Designing a minibinder against a SUKH-4 immunity protein

The surface this binder covers is a helix near the target's C-terminus, together with the hydrophobic tail that follows it and several neighboring loops rich in acidic residues. The target is the SUKH-4 immunity protein of Micromonospora sp. HK10.

Target sequence: MKEAVPMTVTHADLLALWSETHVRLLDREAVDGLGLPDDAVRVLVDVGLPVHVGHYGFEPVPPRLFTPASGTGTWCQIGRDEGGDFSLDLATEALWSCVDTPELPTRFVNTTVSAFVELLCSAVRGRRDHAGDVSANYDALHTAVSKVDPRALDDDENYWSVILEQMEIGLF

The binder has 80 residues and meets this surface with its second helix, its third helix and the loop between them.

Starting binder: MKRPLNKKEIKEITEYYLNKFFEDVEEYGYSEEEQEKEFKEAKKKIYYDVSVYYGVYGPNDPDTYKVKKEIQKVIKEFLS

Backbone model:
């Protein structure tokens, strides 16, 4: 009785793609008391966050609670890349990419942390499966994003929208 | 290593491709369908060339957003 379970990324899924040095797990004690949604706790403690996989510069950081300057509520930074912080809005569970400059908006990444990790897996697998075929790689990732988290494509400035645009023209 | 963004340079690159596109439309007599296709290609060339010129790659680079916005602004002004 399988196949009725929604697409749920697992630690084994990550290890099928990368070595353990590219997957970071946190101890439950490190995340307890932060008020994280169950999905985020599962990902941080049981699944892992990828570390510098493929062309993606994302790396986990120790979770850090903060109140965003432009609003209320509590957010939790869980990672970063060269362009900015990756943070959860704890009220909505959504993952955002936040750039600390006055002129750049936060960019929606994914509805949940697990969707983000699943799409990173899909992106890396797609690039390996379609090496050298830009159109096939683009189509595979676009399909994966549309199935896993269609909200990620609602705004052409969103994280995944920009990646897909750059893949299509050969920049990414 | 990475050049600081310069709005005048981005405008010059963008307008170069836009002018070339409109010159090509007149010279080759593009149909409406051909014009649509070639304009999309011109926009891709602009985005690619500006990005390469400034060493800007991926959504992780804050300049990616700035480049996209500046190109869009120049195109809008050019077509107005």
């Amino acid at each position: 009785m399988k196949e009725a379970v929604p697409m749920t990324v697992t630690h084994a899924d990550l290890l099928a793609l990368w070595s353990e040095t590219h997957v970071r797990l946190l101890d439950r004690e490190a995340v307890d008391g932060l008020g994280l949604p169950d999905d985020a706790v599962r990902v941080l403690v049981d699944v892992g966050l990828p570390v510098h996989v493929g062309h993606y510069g994302f790396e986990p950081v120790p979770p850090r609670l903060f109140t965003p300057a432009s609003g209320t509520g509590t957010w939790c930074q869980i990672g970063r890349d060269e362009g900015g912080d990756f943070s959860l809005d704890l009220a909505t569970e959504a993952l955002w990419s936040c750039v600390d400059t006055p002129e750049l908006p936060t960019r929606f990444v994914n509805t949940t942390v697990s969707a983000f990790v699943e799409l990173l897996c899909s992106a890396v697998r797609g690039r390996r499966d379609h090496a050298g075929d830009v159109s096939a790689n683009y189509d595979a990732l676009h399909t994966a994003v549309s199935k896993v988290d269609p909200r990620a494509l609602d705004d052409d400035e969103n994280y995944w929208s920009v990646i897909l645009e750059q893949m299509e023209i050969g920049l990414f | 290593m990475k050049r600081p963004l310069n709005k005048k340079e981005i405008k010059e690159i963008t307008e170069y491709y836009l002018n070339k596109f409109f010159e090509d439309v007149e010279e080759y007599g593009y149909s409406e369908e051909e014009q649509e296709k070639e304009f999309k290609e011109a926009k891709k060339k602009i985005y690619y060339d500006v990005s390469v010129y400034y060493g800007v790659y991926g959504p992780n680079d804050p300049d990616t957003y700035k480049v996209k916005k500046e190109i869009q602004k120049v195109i809008k002004e050019f077509l107005s």

Every structure and outcome here comes from computer prediction, with nothing measured in an experiment. Each mutant is made from the running best, initially the starting binder, and compared with it. Target residues are identified as such, and all others belong to the binder.

1. What does Q72N do in helix 3, where the glutamine has no lasting contact with the target? It gives a better predicted binder, which becomes the running best. N72 hydrogen bonds to target D156 and E157, suggesting that the shorter amide is better placed for this acidic pair. Elsewhere, N60 gains hydrogen bonds to the backbone of target H55 and G57, while Y47 loses its bond to target Q166.

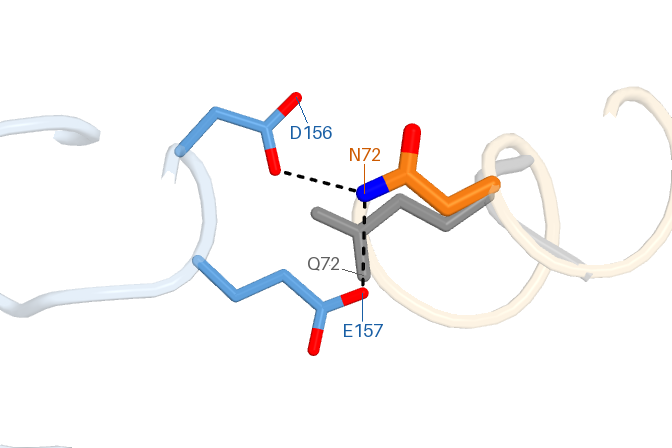
Q72N beside target D156 and E157, with the old binder laid onto the new pose, the old side chain gray, the new one orange and target residues blue. Only one of the repeated predictions is pictured each time, with dashes for its possible hydrogen bonds; a bond that most other predictions lack is treated as absent in the text.

2. In the loop, G58 hydrogen bonds through its backbone to target Q166 and L171. How does G58W fare? The mutant is a poorer predicted binder, so glycine stays. The tryptophan only grazes target E82 and Q166, both hydrogen bonds disappear, and the binder shifts. There is probably no room for a large ring where the backbone approaches the target so closely.

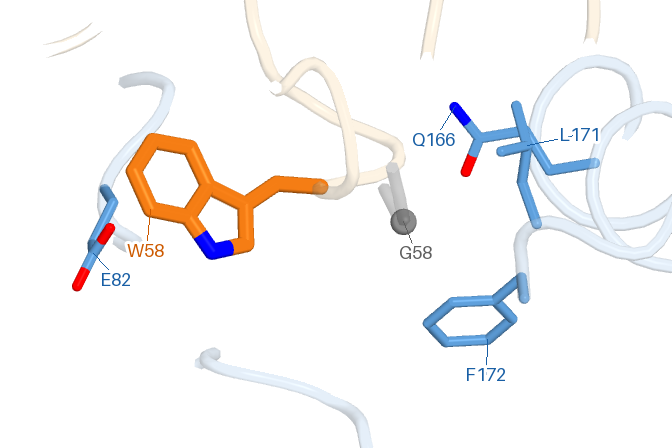
G58W with target E82, Q166, L171 and F172.

3. Y47 in helix 2 lies against target E165, Q166 and I169. What follows from Y47N? A better predicted binder results, and the edit is carried forward. N47 still touches target E165 and I169 and adds a hydrogen bond to the glutamate. V52, P59 and T64 gain contacts with target L171, Y159 and Q166, respectively, so removing the ring may let the surrounding interface settle.

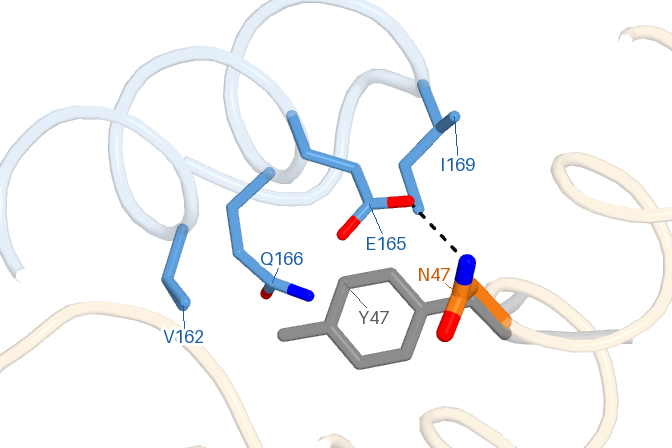
Y47N with target V162, E165, Q166 and I169.

4. K66 in helix 3 only brushes target V99. Does K66F change the prediction? Yes, the mutant is a better predicted binder and takes over as the running best. F66 rests on target L104, and K69 picks up a contact with target P105. A nonpolar ring plausibly suits this hydrophobic spot better than a charged side chain does.

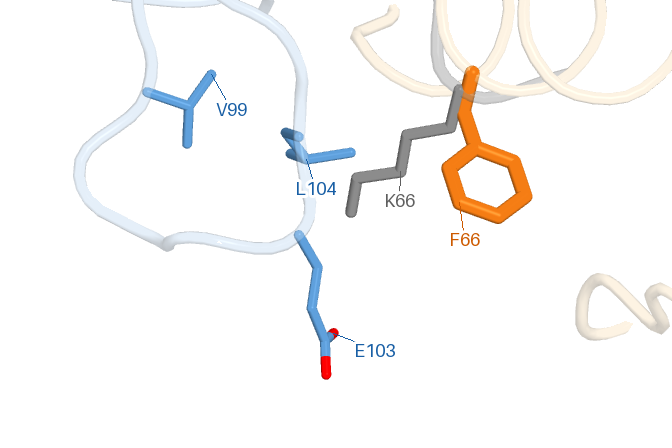
K66F with target V99, E103 and L104.

5. Loop residue P59 nestles among target Y56, I163 and F172. What is the effect of P59T? This is a far poorer predicted binder, and proline is retained. Of those partners, threonine keeps only target I163. The binder moves, and N60 loses its backbone hydrogen bond with target G83. Proline likely both fills the hydrophobic patch and holds the loop in shape.

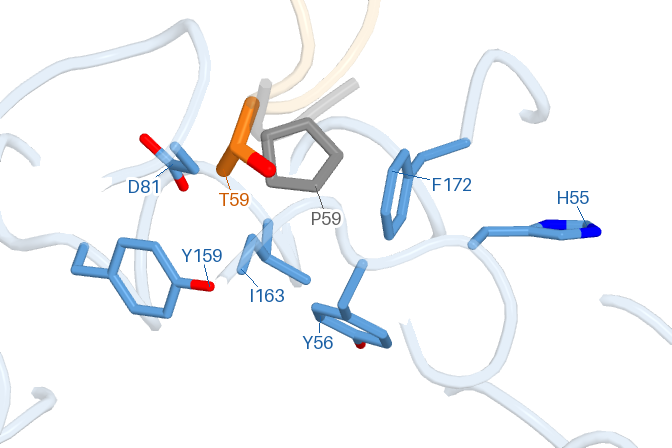
P59T with target Y56, Y159, I163 and F172 among the surrounding residues.

6. Y48 touches target I169 and L171, Y65 lies against target R107, Y159 and V162, and K69 meets target P105 and forms a salt bridge with target E157. What happens when Y48N, Y65E and K69R come together? They make a far poorer predicted binder, and none is kept. The mutant cannot be placed on the target with confidence, so its contacts are unknown. Losing two aromatic rings from largely nonpolar sites is a plausible cause, though this mutant does not separate the edits.

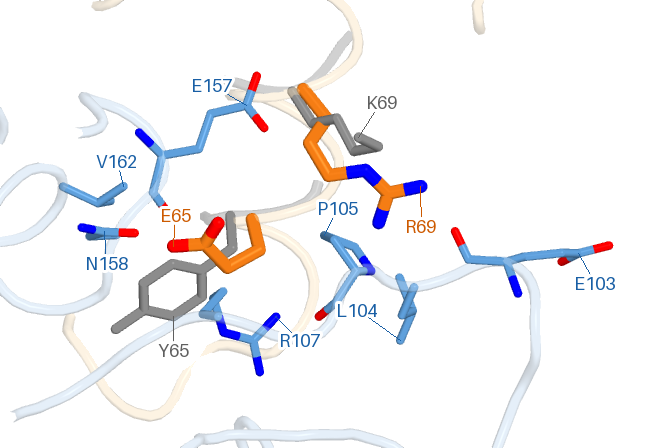
Y65E and K69R, with the mutant laid onto the earlier pose near target P105, R107, E157 and V162.

7. T14 in helix 1 has no regular target partner, N47 contacts target E165 and I169, and S51 hydrogen bonds to target Q166. How does a mutant with T14V, N47Y and S51A compare? It is a far poorer predicted binder and is set aside. V14 remains off the interface, Y47 spreads over target E165, Q166, I169 and L171, and A51 touches target L171. Meanwhile, P59 loses target Y56 and Y65 loses target Y159. Renewed bulk at 47 may unsettle the fit, consistent with mutant 3, but the other edits could contribute.

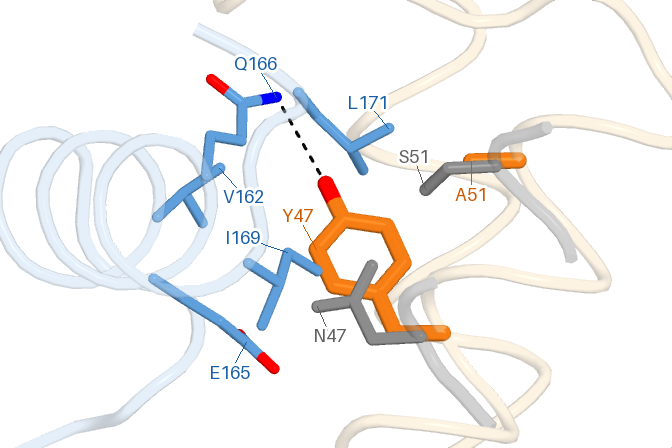
N47Y and S51A with target E165, Q166, I169 and L171.

8. N60 in the loop hydrogen bonds to the backbone of target H55, G57 and G83. Where does N60R leave the design? It leaves a poorer predicted binder, so asparagine remains. Arginine lies along target Y56 and G57 and forms a salt bridge with target E82, but the bonds to the backbone are gone. An added charge pair apparently cannot replace the close fit of the small amide.

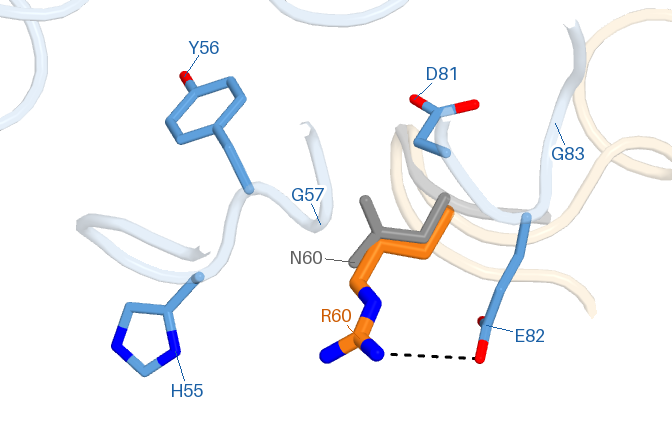
N60R with target H55, Y56, G57, E82 and G83.

9. Along helix 2, N47 contacts target E165 and I169, Y48 covers target I169 and L171, and S51 hydrogen bonds to target Q166. What comes of combining N47A, Y48F and S51Y? The combination is a better predicted binder, and all three edits enter the running best. A47 touches target E165, and F48 keeps the partners of the old tyrosine. Y51 hydrogen bonds to target E165 while lying across target Q166, I169 and L171, and the V56 backbone gains a bond to target Q166. A ring may fit better at 51 than at 47, although this mutant alone cannot assign the credit.

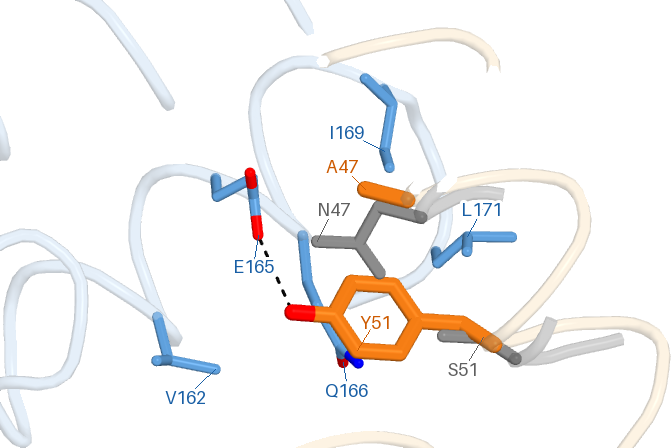
S51Y and N47A with target E165, Q166, I169 and L171.

10. K43 in helix 2 makes no persistent contact with the target. Does K43I matter? It does, giving a poorer predicted binder that is not kept. Isoleucine makes only glancing contact with target E165, and the contacts do not explain the decline.

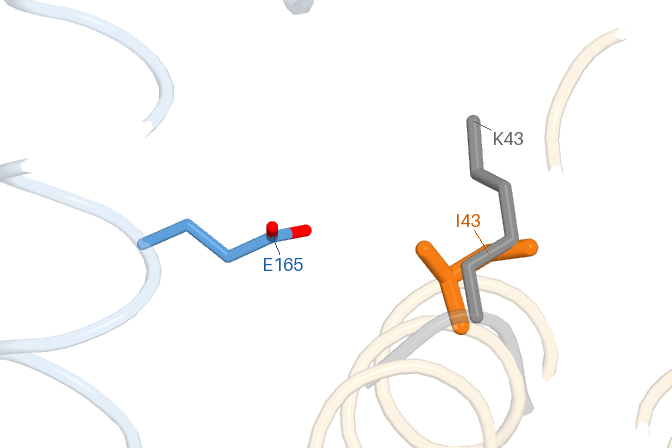
K43I with target E165.

11. Y57 in the binder's loop leans on target L171. How does Y57Q turn out? The result is a far poorer predicted binder, and tyrosine stays. Glutamine still reaches target L171, but the V56 backbone loses its hydrogen bond to target Q166. The ring probably covers the leucine and supports the loop better than a flexible polar chain can.

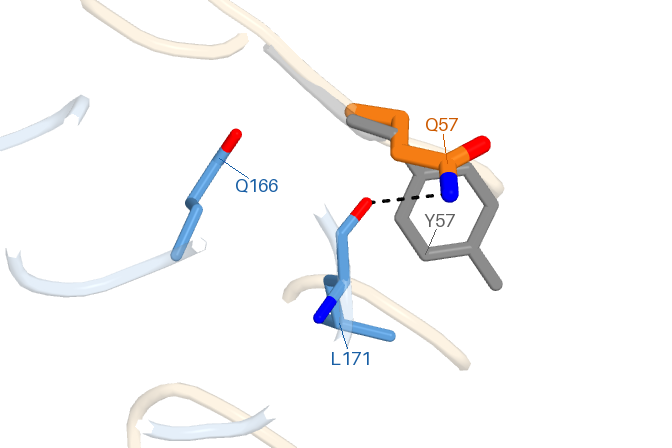
Y57Q with target Q166 and L171.

12. What about Y57P, which replaces the same tyrosine on target L171 with proline? This mutant is also a far poorer predicted binder and is dropped. P57 has no stable contact, the binder changes position, and both V56 and G58 lose their backbone bonds to target Q166. Besides removing the aromatic surface, proline may force an unsuitable bend on the loop.

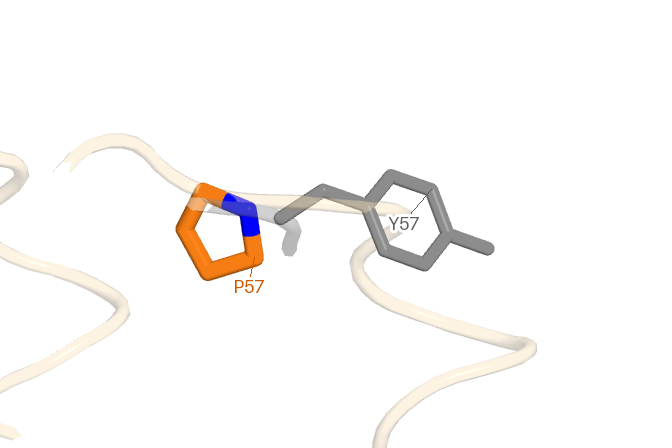
Y57P, with the old binder laid onto the new pose and no target residue near enough to draw.

13. With helix 2 remodeled, P59 sits against target Y56, Y159, I163 and F172. What does P59T do in this setting? Again it yields a poorer predicted binder, though by a smaller margin, and the running best stands. Threonine touches only target F172, while V56 and N60 lose hydrogen bonds to target Q166 and G57, respectively. Both tests suggest that proline helps position its neighbors.

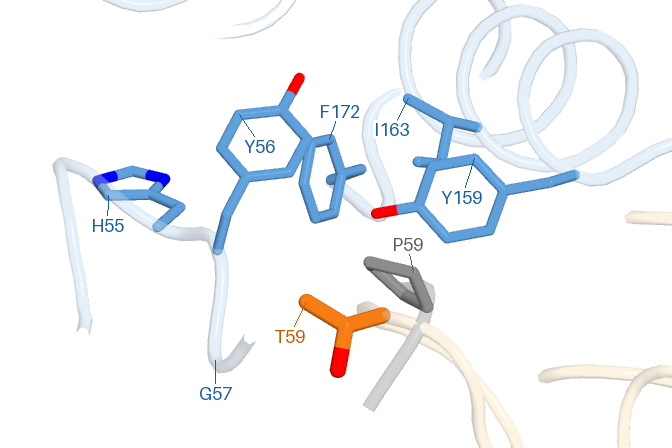
P59T with target H55, Y56, G57, Y159, I163 and F172.

14. In the running best, F66 now only skims target E103 and L104. What happens on restoring lysine with F66K? The reversal makes a poorer predicted binder, so phenylalanine is retained. K66 does form a salt bridge with target D100, but an exposed charge pair may be worth less than even light nonpolar contact here, in agreement with mutant 4.

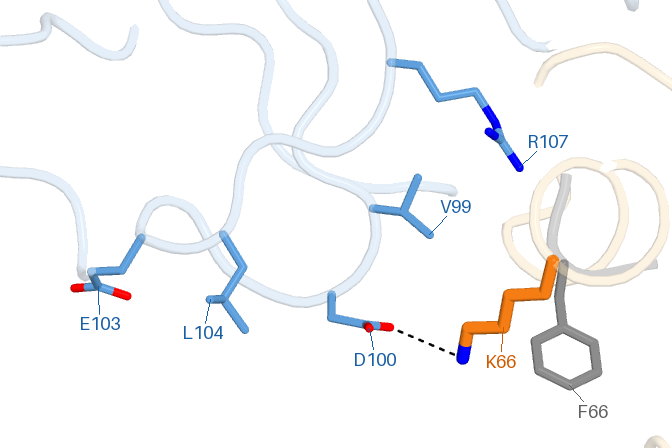
F66K with target V99, D100, E103 and L104.

15. Y51 hydrogen bonds to target E165 and covers target Q166, I169 and L171. How does Y51S fare with A47 and F48 left in place? It is a far poorer predicted binder and is discarded. Serine scarcely reaches target Q166 and L171, and F48, V52 and V56 lose their contacts with target I169, L171 and Q166, respectively. This isolates the importance of Y51 in the remodeled helix, where it seems to hold a whole cluster of contacts together.

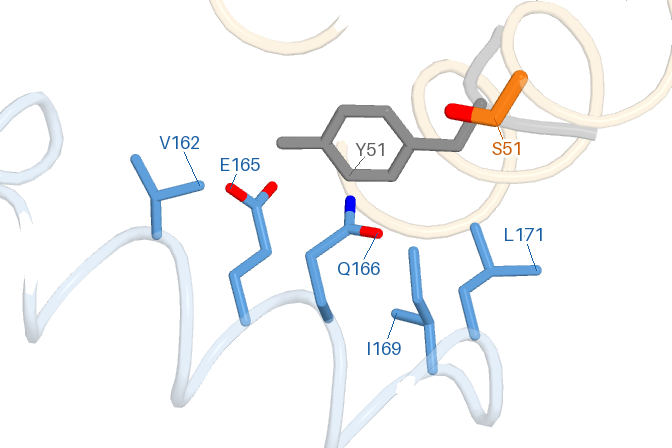
Y51S with target V162, E165, Q166, I169 and L171.

16. K69 lies against target E157 and forms a salt bridge with it. What is the effect of K69R alone? A poorer predicted binder emerges, and lysine stays. Arginine preserves both interactions and adds a hydrogen bond to the backbone of target E103, so the contacts offer no clear reason for the outcome.

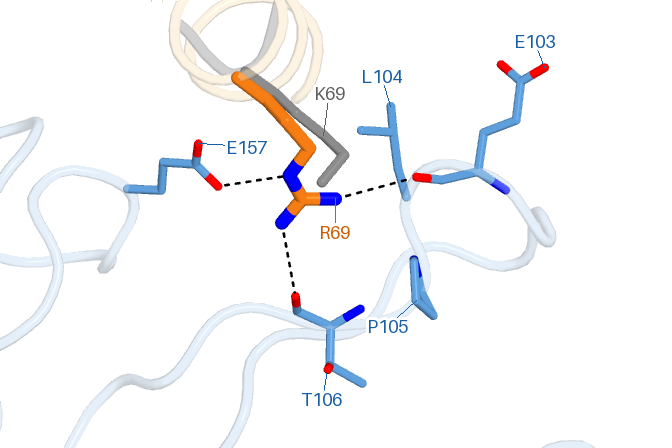
K69R with target E103, P105 and E157.

17. How does Y51I compare, putting isoleucine in place of the tyrosine that bonds to target E165 and spans target Q166, I169 and L171? The mutant is a far poorer predicted binder and is not carried forward. No reliable placement on the target is found. Hydrophobicity alone appears insufficient: like serine, isoleucine lacks the broad ring and long reach of tyrosine.

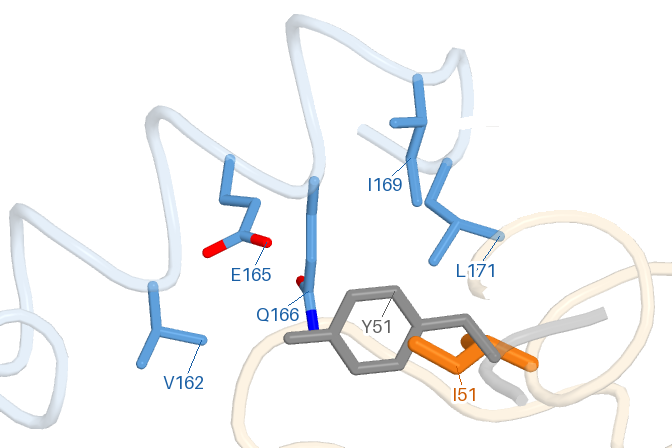
Y51I with target V162, E165, Q166, I169 and L171.

The overall best is mutant 9, which differs from the start by Y47A, Y48F, S51Y, K66F and Q72N. It is a far better predicted binder than the starting design, and its interface is modeled with confidence.

Final binder: MKRPLNKKEIKEITEYYLNKFFEDVEEYGYSEEEQEKEFKEAKKKIAFDVYVYYGVYGPNDPDTYFVKKEINKVIKEFLS

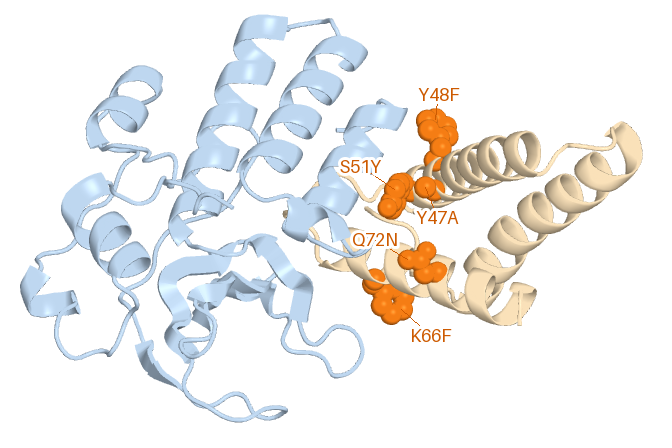
The final complex, with the target pale blue, the binder pale orange and the side chains that differ from the start shown as orange spheres.

Against this target, the predictions favor aromatic cover for target I169 and L171, supplied by F48, Y51 and Y57. Tyrosine suits position 51, where it also hydrogen bonds to target E165, while 47 does better with a small side chain. In the loop, they favor G58 for a close backbone approach to target Q166, P59 for the hydrophobic patch around target I163 and F172, and N60 for hydrogen bonds to the target's backbone.

On helix 3, the favored design has Y65 against target R107, Y159 and V162, and phenylalanine at 66 near target L104. K68, K69 and N72 supply positive charges and a short amide to the acidic group of target D156, E157 and E165, although Y65 and K68 are never edited on their own. The predictions argue against removing the rings at 51 and 57, adding bulk at 58, exchanging P59 for threonine, or putting isoleucine at 43 or arginine at 69. They also disfavor giving up N60 or F66 for a new salt bridge, even on so acidic a surface.